# Mutating a minibinder against an archaeal ferredoxin

The target is a 4Fe-4S ferredoxin from Candidatus Bathyarchaeota archaeon.

Target sequence: MCPRLLSTAVNSKLLRDKHLLLYSKCIEHEHPEILRRFKEGKTALSVCLTEEHINDIGFKLATILLMAKPKEITILTMDGSPHCIQLHFATRQAKRLTNSKTKINHHVIEKGKVYQIEDTTIRTARHLTEIQQMKDRQQQ

Starting binder sequence: GSDEEAEALMELMADLLAEVVEENDASEEEIRAYIKLMRKYLRFMGVDEEVIERFIRRQARRYLS

The two are predicted to dock like this:
């Protein structure tokens, strides 16, 4: 069982220059084999997006980015889950607020398959008009 | 609601600042950067400026000269 993000001390000796995996806790039960693969070489921290407030998660991430300065963070969530997209947004916002150099990689699981999602796609997901325009062009 | 969320976040912020100072031997420069981050985040949350400034002054007094 991996420790929770909110319960993990911000300690630069433990986190600096590390590759962190932040994942939605439901993946432990839904896709344990995918999680096992993603944990390889990473410091894995779980987030329970139904029990933990996204503003607390976001600020904790900003603290880690500012003070501990990990090398890279991989985000792994379930696509289509109503709370999971929030982790992608909160991590992106934390990076912007701190001007962090940490690399952020986004991944989602859909129908048992893993997809890497570009940062610009995460941004677009907040902009319904851009999504609508893309759909309209495809139907022409 | 949102007042309870803001107060809970400020309690988390104070606990994290103490942890950062004690566990990482944070420099004065790092503490100032962290206090600046706390201010930005509380403004983003829409917390009243007077509440923010009282909270920030208390943290700064405790950790900065």

All structures and binding changes described here are computational predictions rather than measurements.

## Round 1: L37Q

Engagement of the target by the L37Q variant is predicted to wane sharply. In the parent sequence, L37 on the binder's second helix rests against target F59, A62, L66 and T98. The variant has no reliable bound structure, probably because a polar amide suits this largely hydrophobic patch poorly.

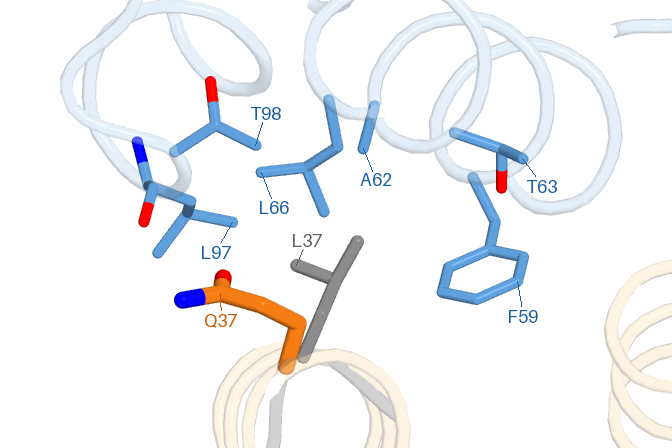
L37Q near target F59, A62 and L66, with the old side chain gray, the new one orange and target residues blue. Only one of the repeated predictions is pictured each time, with dashes for its possible hydrogen bonds; the discussion ignores those that don't recur across predictions.

## Round 2: M13V, E23W, A26V and L37F

This quadruple mutant shows diminished predicted binding. Binder V13 still meets target F59, V26 remains peripheral, and W23 spreads across target V10, N11, R16, M67 and A68. However, binder F37 trades target F59 for L97, and binder N24 loses its hydrogen bonds to the target backbone. No single mutation can be blamed.

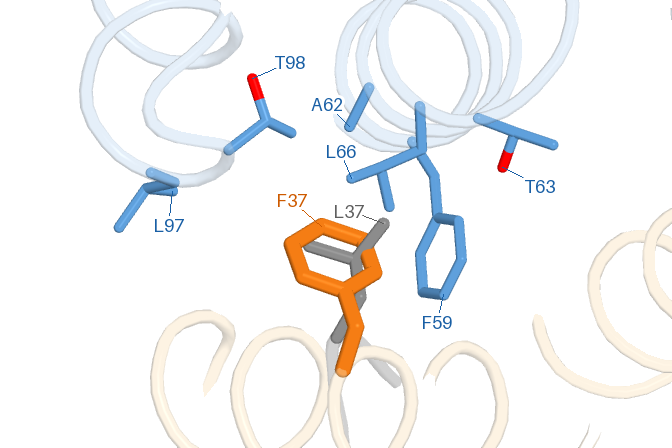
L37F beside target F59, A62, L66 and L97.

## Round 3: Y41M

Applied to this binder, Y41M is predicted to be detrimental to binding. The second-helix tyrosine lies against target G58, F59 and L97 and hydrogen-bonds to the backbone of N55 and F59. Methionine only touches N55 and F59, suggesting that the ring, its hydroxyl or both matter.

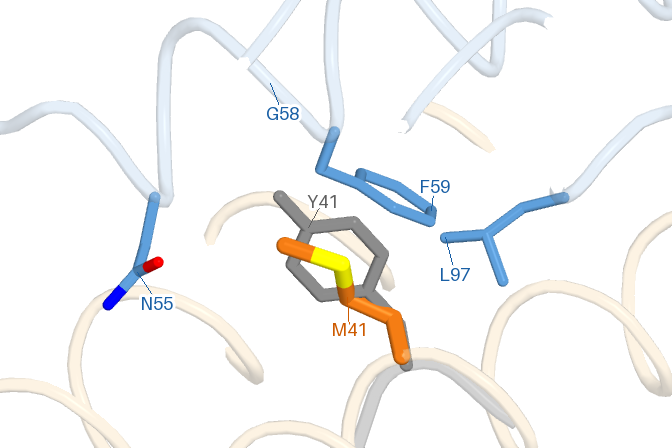
Y41M with target N55, G58, F59 and L97.

## Round 4: E19T

In the modelled complex, E19T is an affinity-reducing change. Binder E19, on the first helix, contacts target A9 and hydrogen-bonds to the V10 backbone. Threonine only grazes V10, apparently lacking the reach to hold this target loop.

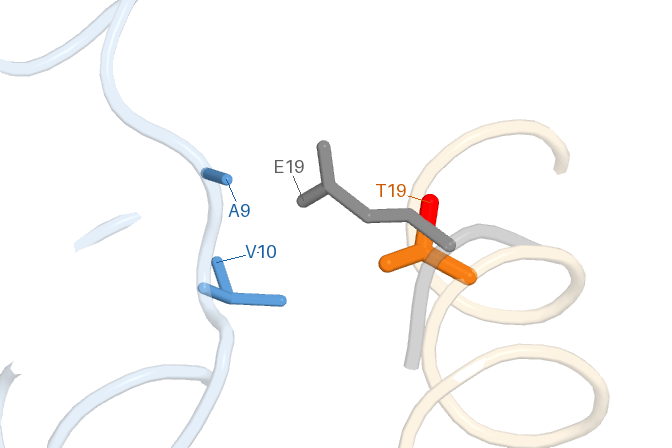
E19T beside target A9 and V10.

## Round 5: E30Y

With E30Y installed, the design is expected to prove an inferior binder. Either side chain at this second-helix position meets target M67. The cost may lie elsewhere, as binder V20 leaves target V10 and binder N24 loses hydrogen bonds to the backbone of target V10 and S12.

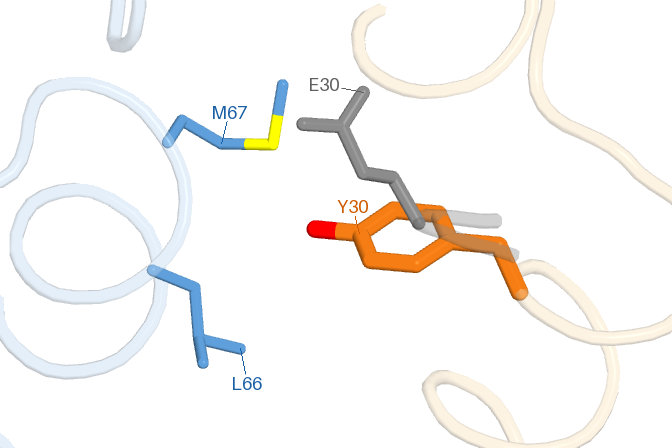
E30Y near target L66 and M67.

## Round 6: L9Q

Predicted engagement of the target wanes with L9Q. The first-helix leucine sits against target F59, whereas glutamine merely brushes N55, D56 and F59. Weaker nonpolar packing may contribute, as may the loss of binder N24's hydrogen bonds to target S12.

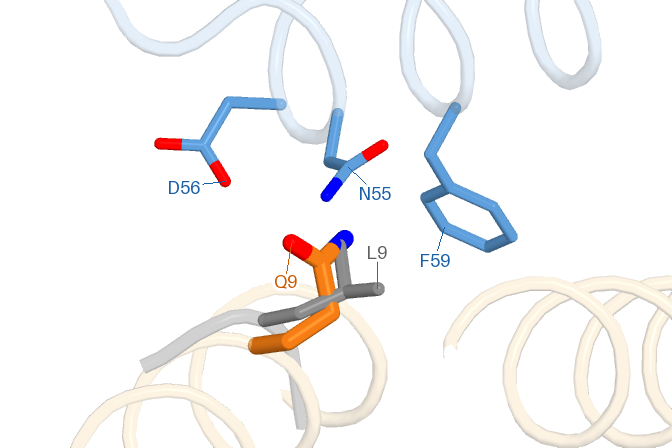
L9Q with target N55, D56 and F59.

## Round 7: E19V and L37K

For the E19V and L37K mutant, computed binding is greatly diminished, and no dependable complex emerges. Valine cannot reproduce the glutamate's hydrogen bond to target V10, and lysine would bring charge into the patch around target F59 and L66. Either could be responsible.

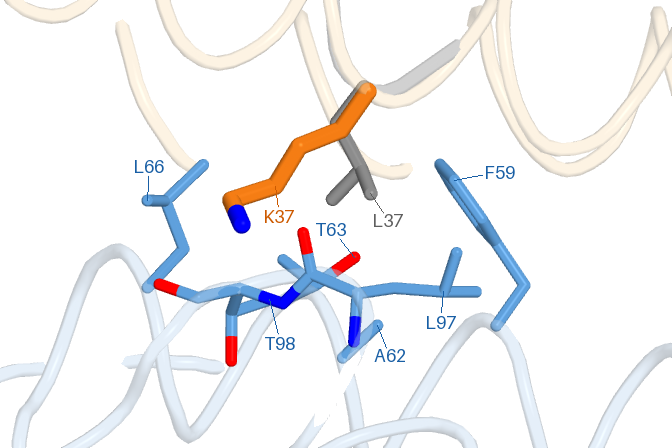
L37K, laid onto the parent's pose, near target F59, A62 and L66.

## Round 8: M13R and N24L

Together, M13R and N24L are predicted to be highly detrimental to binding. In the parent, binder M13 touches target F59 and binder N24 hydrogen-bonds to target V10 and S12. Arginine adds charge and leucine removes a polar group, but the variant's placement is too uncertain to show which matters.

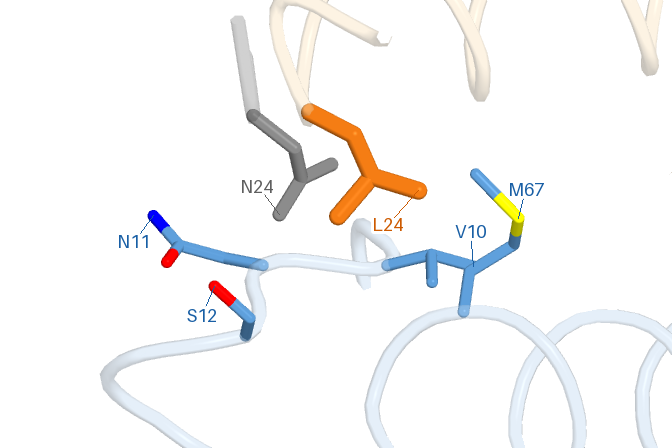
N24L beside target V10, N11, S12 and M67.

## Round 9: E5A and M13Q

The pairing of E5A and M13Q is computed to enhance affinity, and it becomes the parent sequence. Binder A5 gives up a marginal contact with target H53, while Q13 meets target F59 as methionine did. Binder Y41 gains contact with target A62 and a hydrogen bond to the G58 backbone, but some packing on V10 and M67 disappears. These contacts do not clearly explain the gain.

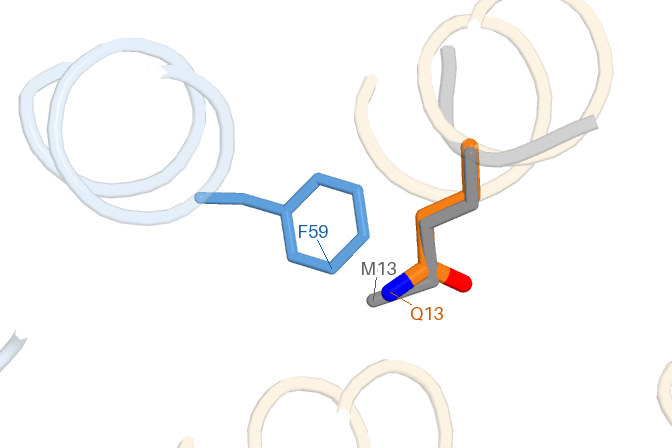
M13Q beside target F59.

## Round 10: Y34V

With Y34V installed, the design is expected to be a superior binder, and the mutation is retained. The second-helix tyrosine contacts target F59 and hydrogen-bonds to T63, whereas valine only skims F59 and L66. Binder L16 now reaches target T63 and binder E30 regains target M67, so removing bulk may let neighbouring residues settle closer.

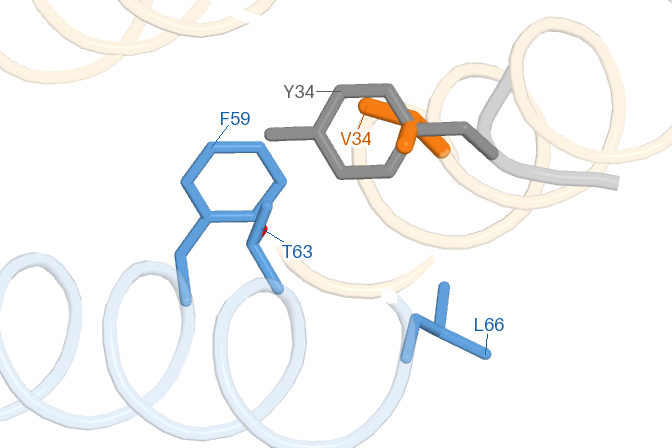
Y34V with target F59, T63 and L66.

## Round 11: L12Y, L37V, M38L and Y41L

Modelled engagement falls steeply with these four mutations, leaving no credible bound arrangement. In the parent, binder L12 meets target D56, and binder L37, M38 and Y41 all touch target F59. The three replacements around F59 are nonpolar, hinting that shape matters too, although L12Y may share the blame.

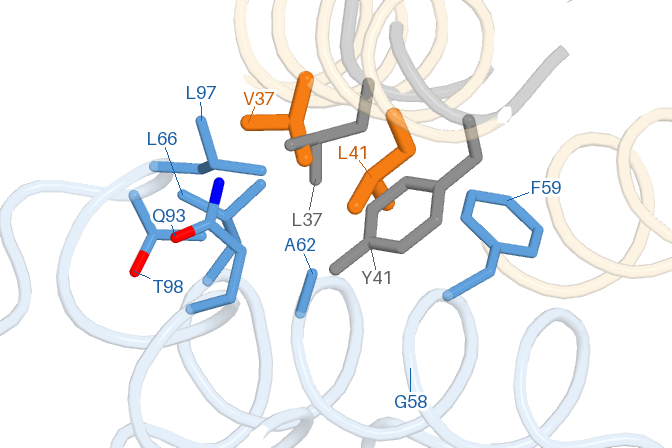
Y41L and L37V near target G58, F59, A62 and L97.

## Round 12: L37S

The L37S mutant has greatly diminished predicted binding. Serine makes only glancing contacts where leucine fits against target F59, A62 and T98. Taken with L37Q, this suggests that the site needs a hydrophobic side chain of about leucine's size.

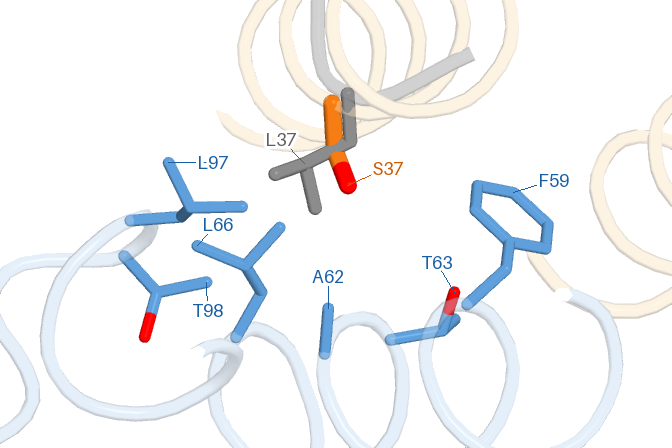
L37S beside target F59, A62, L66 and T98.

## Round 13: N24E

Applied to this binder, N24E is predicted to benefit binding, and it is carried forward. In the current parent, binder N24 touches only target N11. Glutamate contacts V10, N11 and S12 and hydrogen-bonds to the backbone and side chain of S12, probably because its extra length brings acceptor oxygens within reach of the loop.

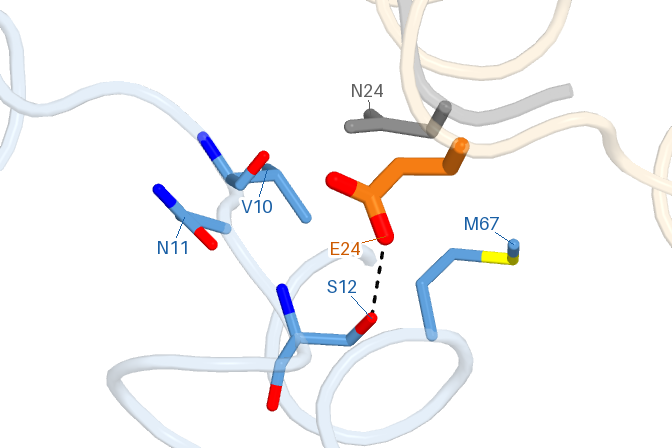
N24E with target V10, N11 and S12.

## Round 14: L12F

In the modelled complex, L12F is roughly affinity-neutral and is not retained. Leucine on the first helix meets only target D56, while phenylalanine adds L6, F59 and K60. Losses elsewhere may offset this, as binder E19 releases target A9 and V10 and binder L9 leaves target D56.

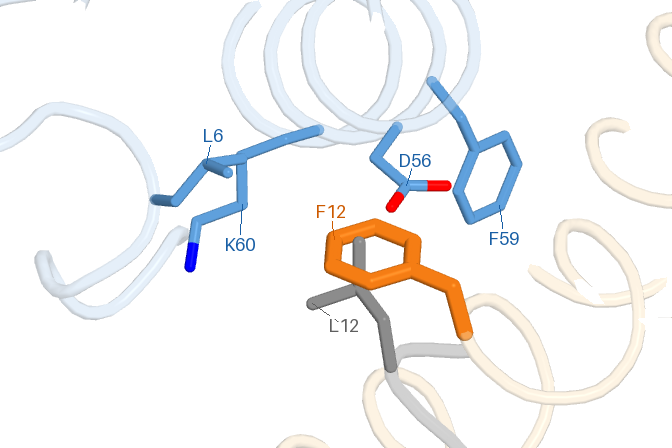
L12F among target L6, D56, F59 and K60.

## Round 15: L12F and K40R

With L12F and K40R installed, the design is expected to bind about equally well, so the parent stands. Binder F12 repeats its broader packing. On the second helix, R40 contacts target L97 and hydrogen-bonds to its backbone, where lysine scarcely reaches, yet this brings no evident advantage.

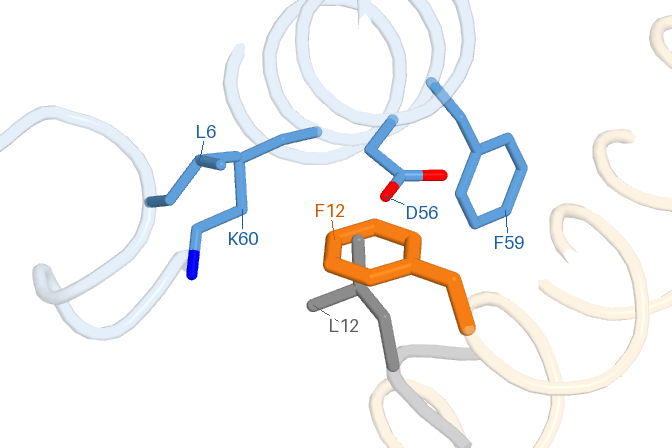
L12F in the double mutant, with target L6, D56, F59 and K60.

## Round 16: E24H and Y41S

Engagement by the E24H and Y41S variant is predicted to wane markedly. Binder H24 keeps only target N11, losing the S12 hydrogen bonds. Binder S41 hardly reaches target F59 and gives up the tyrosine's contacts with G58, A62 and L97. Both losses plausibly contribute.

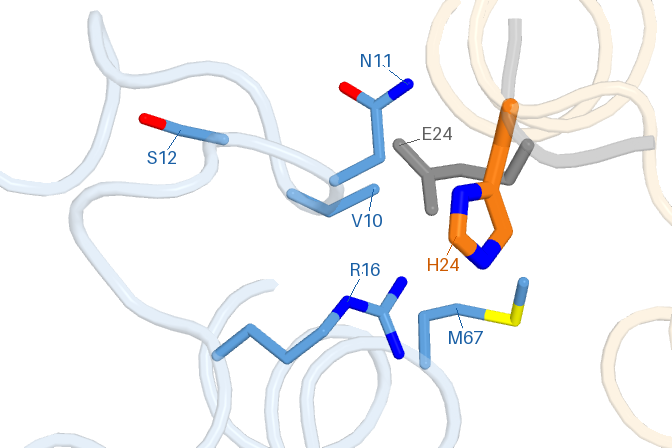
E24H near target V10, N11 and S12.

## Round 17: S2P, A8N, L12F and M45K

This quadruple mutant shows enhanced predicted binding and becomes the parent sequence. Binder positions 2 and 8 make no persistent target contact before or after, and F12 again spans target L6, D56, F59 and K60. On the second helix, K45 loses methionine's contact with target H53 but adds a hydrogen bond to N55. Since L12F alone is about neutral, its companions probably contribute, though none is tested separately.

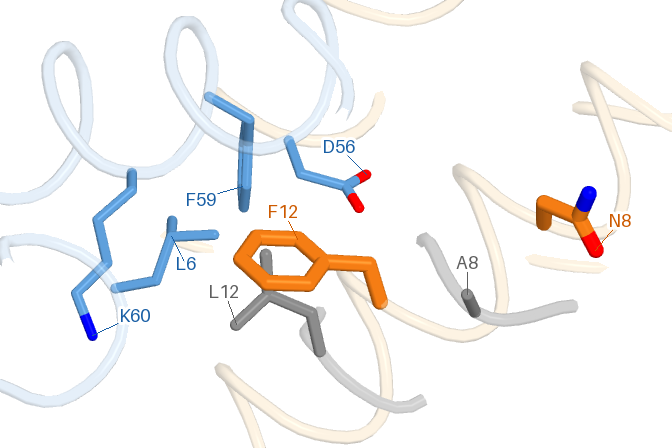
L12F and A8N with target L6, D56, F59 and K60.

## Round 18: F12Y, E24M, E30R and M38W

These four mutations are predicted to be strongly detrimental to binding, and the variant cannot be placed reliably. Methionine cannot replace binder E24's hydrogen bonds to the backbone of target V10 and N11, and tryptophan may crowd target F59. Tyrosine adds a hydroxyl to a packed ring, while arginine reverses the charge beside target M67. Their separate effects are unresolved.

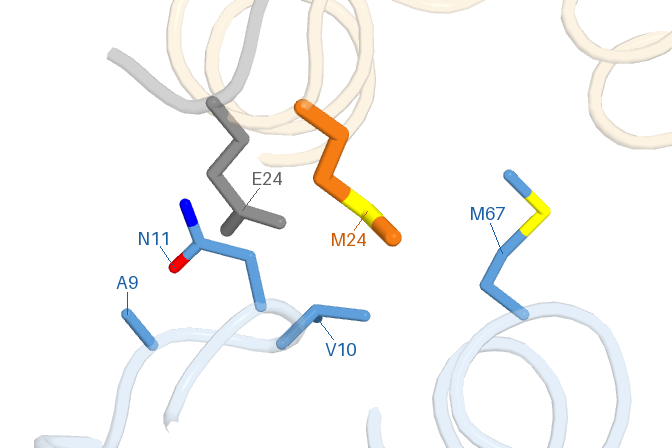
E24M beside target A9, V10, N11 and M67.

## The design with S2P, E5A, A8N, L12F, M13Q, N24E, Y34V and M45K

The best design comes from round 17. It has a confidently modelled interface and is predicted to bind far better than the starting sequence.

Final sequence: GPDEAAENLMEFQADLLAEVVEEEDASEEEIRAVIKLMRKYLRFKGVDEEVIERFIRRQARRYLS

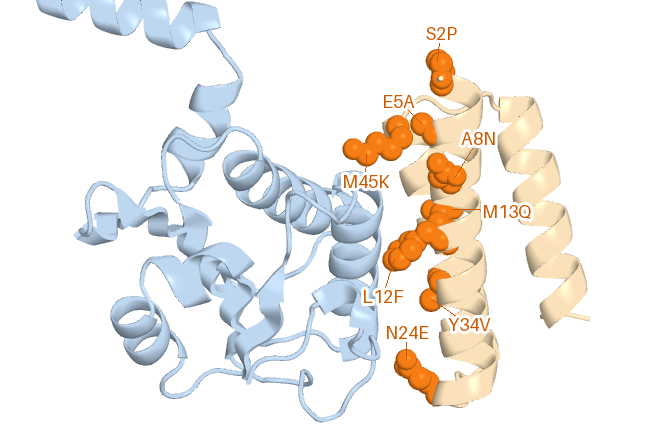
The final complex, with the target pale blue, the binder pale orange and mutated side chains as orange spheres.

The predictions favor a binder that surrounds target F59 and covers the adjoining helical surface of A62, T63, L66 and L97. Leucine at binder position 37 and tyrosine at 41 appear central, since every variant replacing either fares worse. Leucine is preferred to glutamine at 9, and the smaller valine to tyrosine at 34. Binder F12, Q13 and K45 suit this interface, although they improve the design only in combinations.

At the target loop from A9 to S12, the predictions favor a side chain able to reach and accept backbone hydrogen bonds, notably glutamate at binder position 24. Glutamate also outperforms threonine at 19, although its loop contacts are absent from the final model. The changes to avoid, by these predictions, are polar residues at 37, loss of the tyrosine at 41, and mutations that leave the loop with fewer hydrogen-bond partners.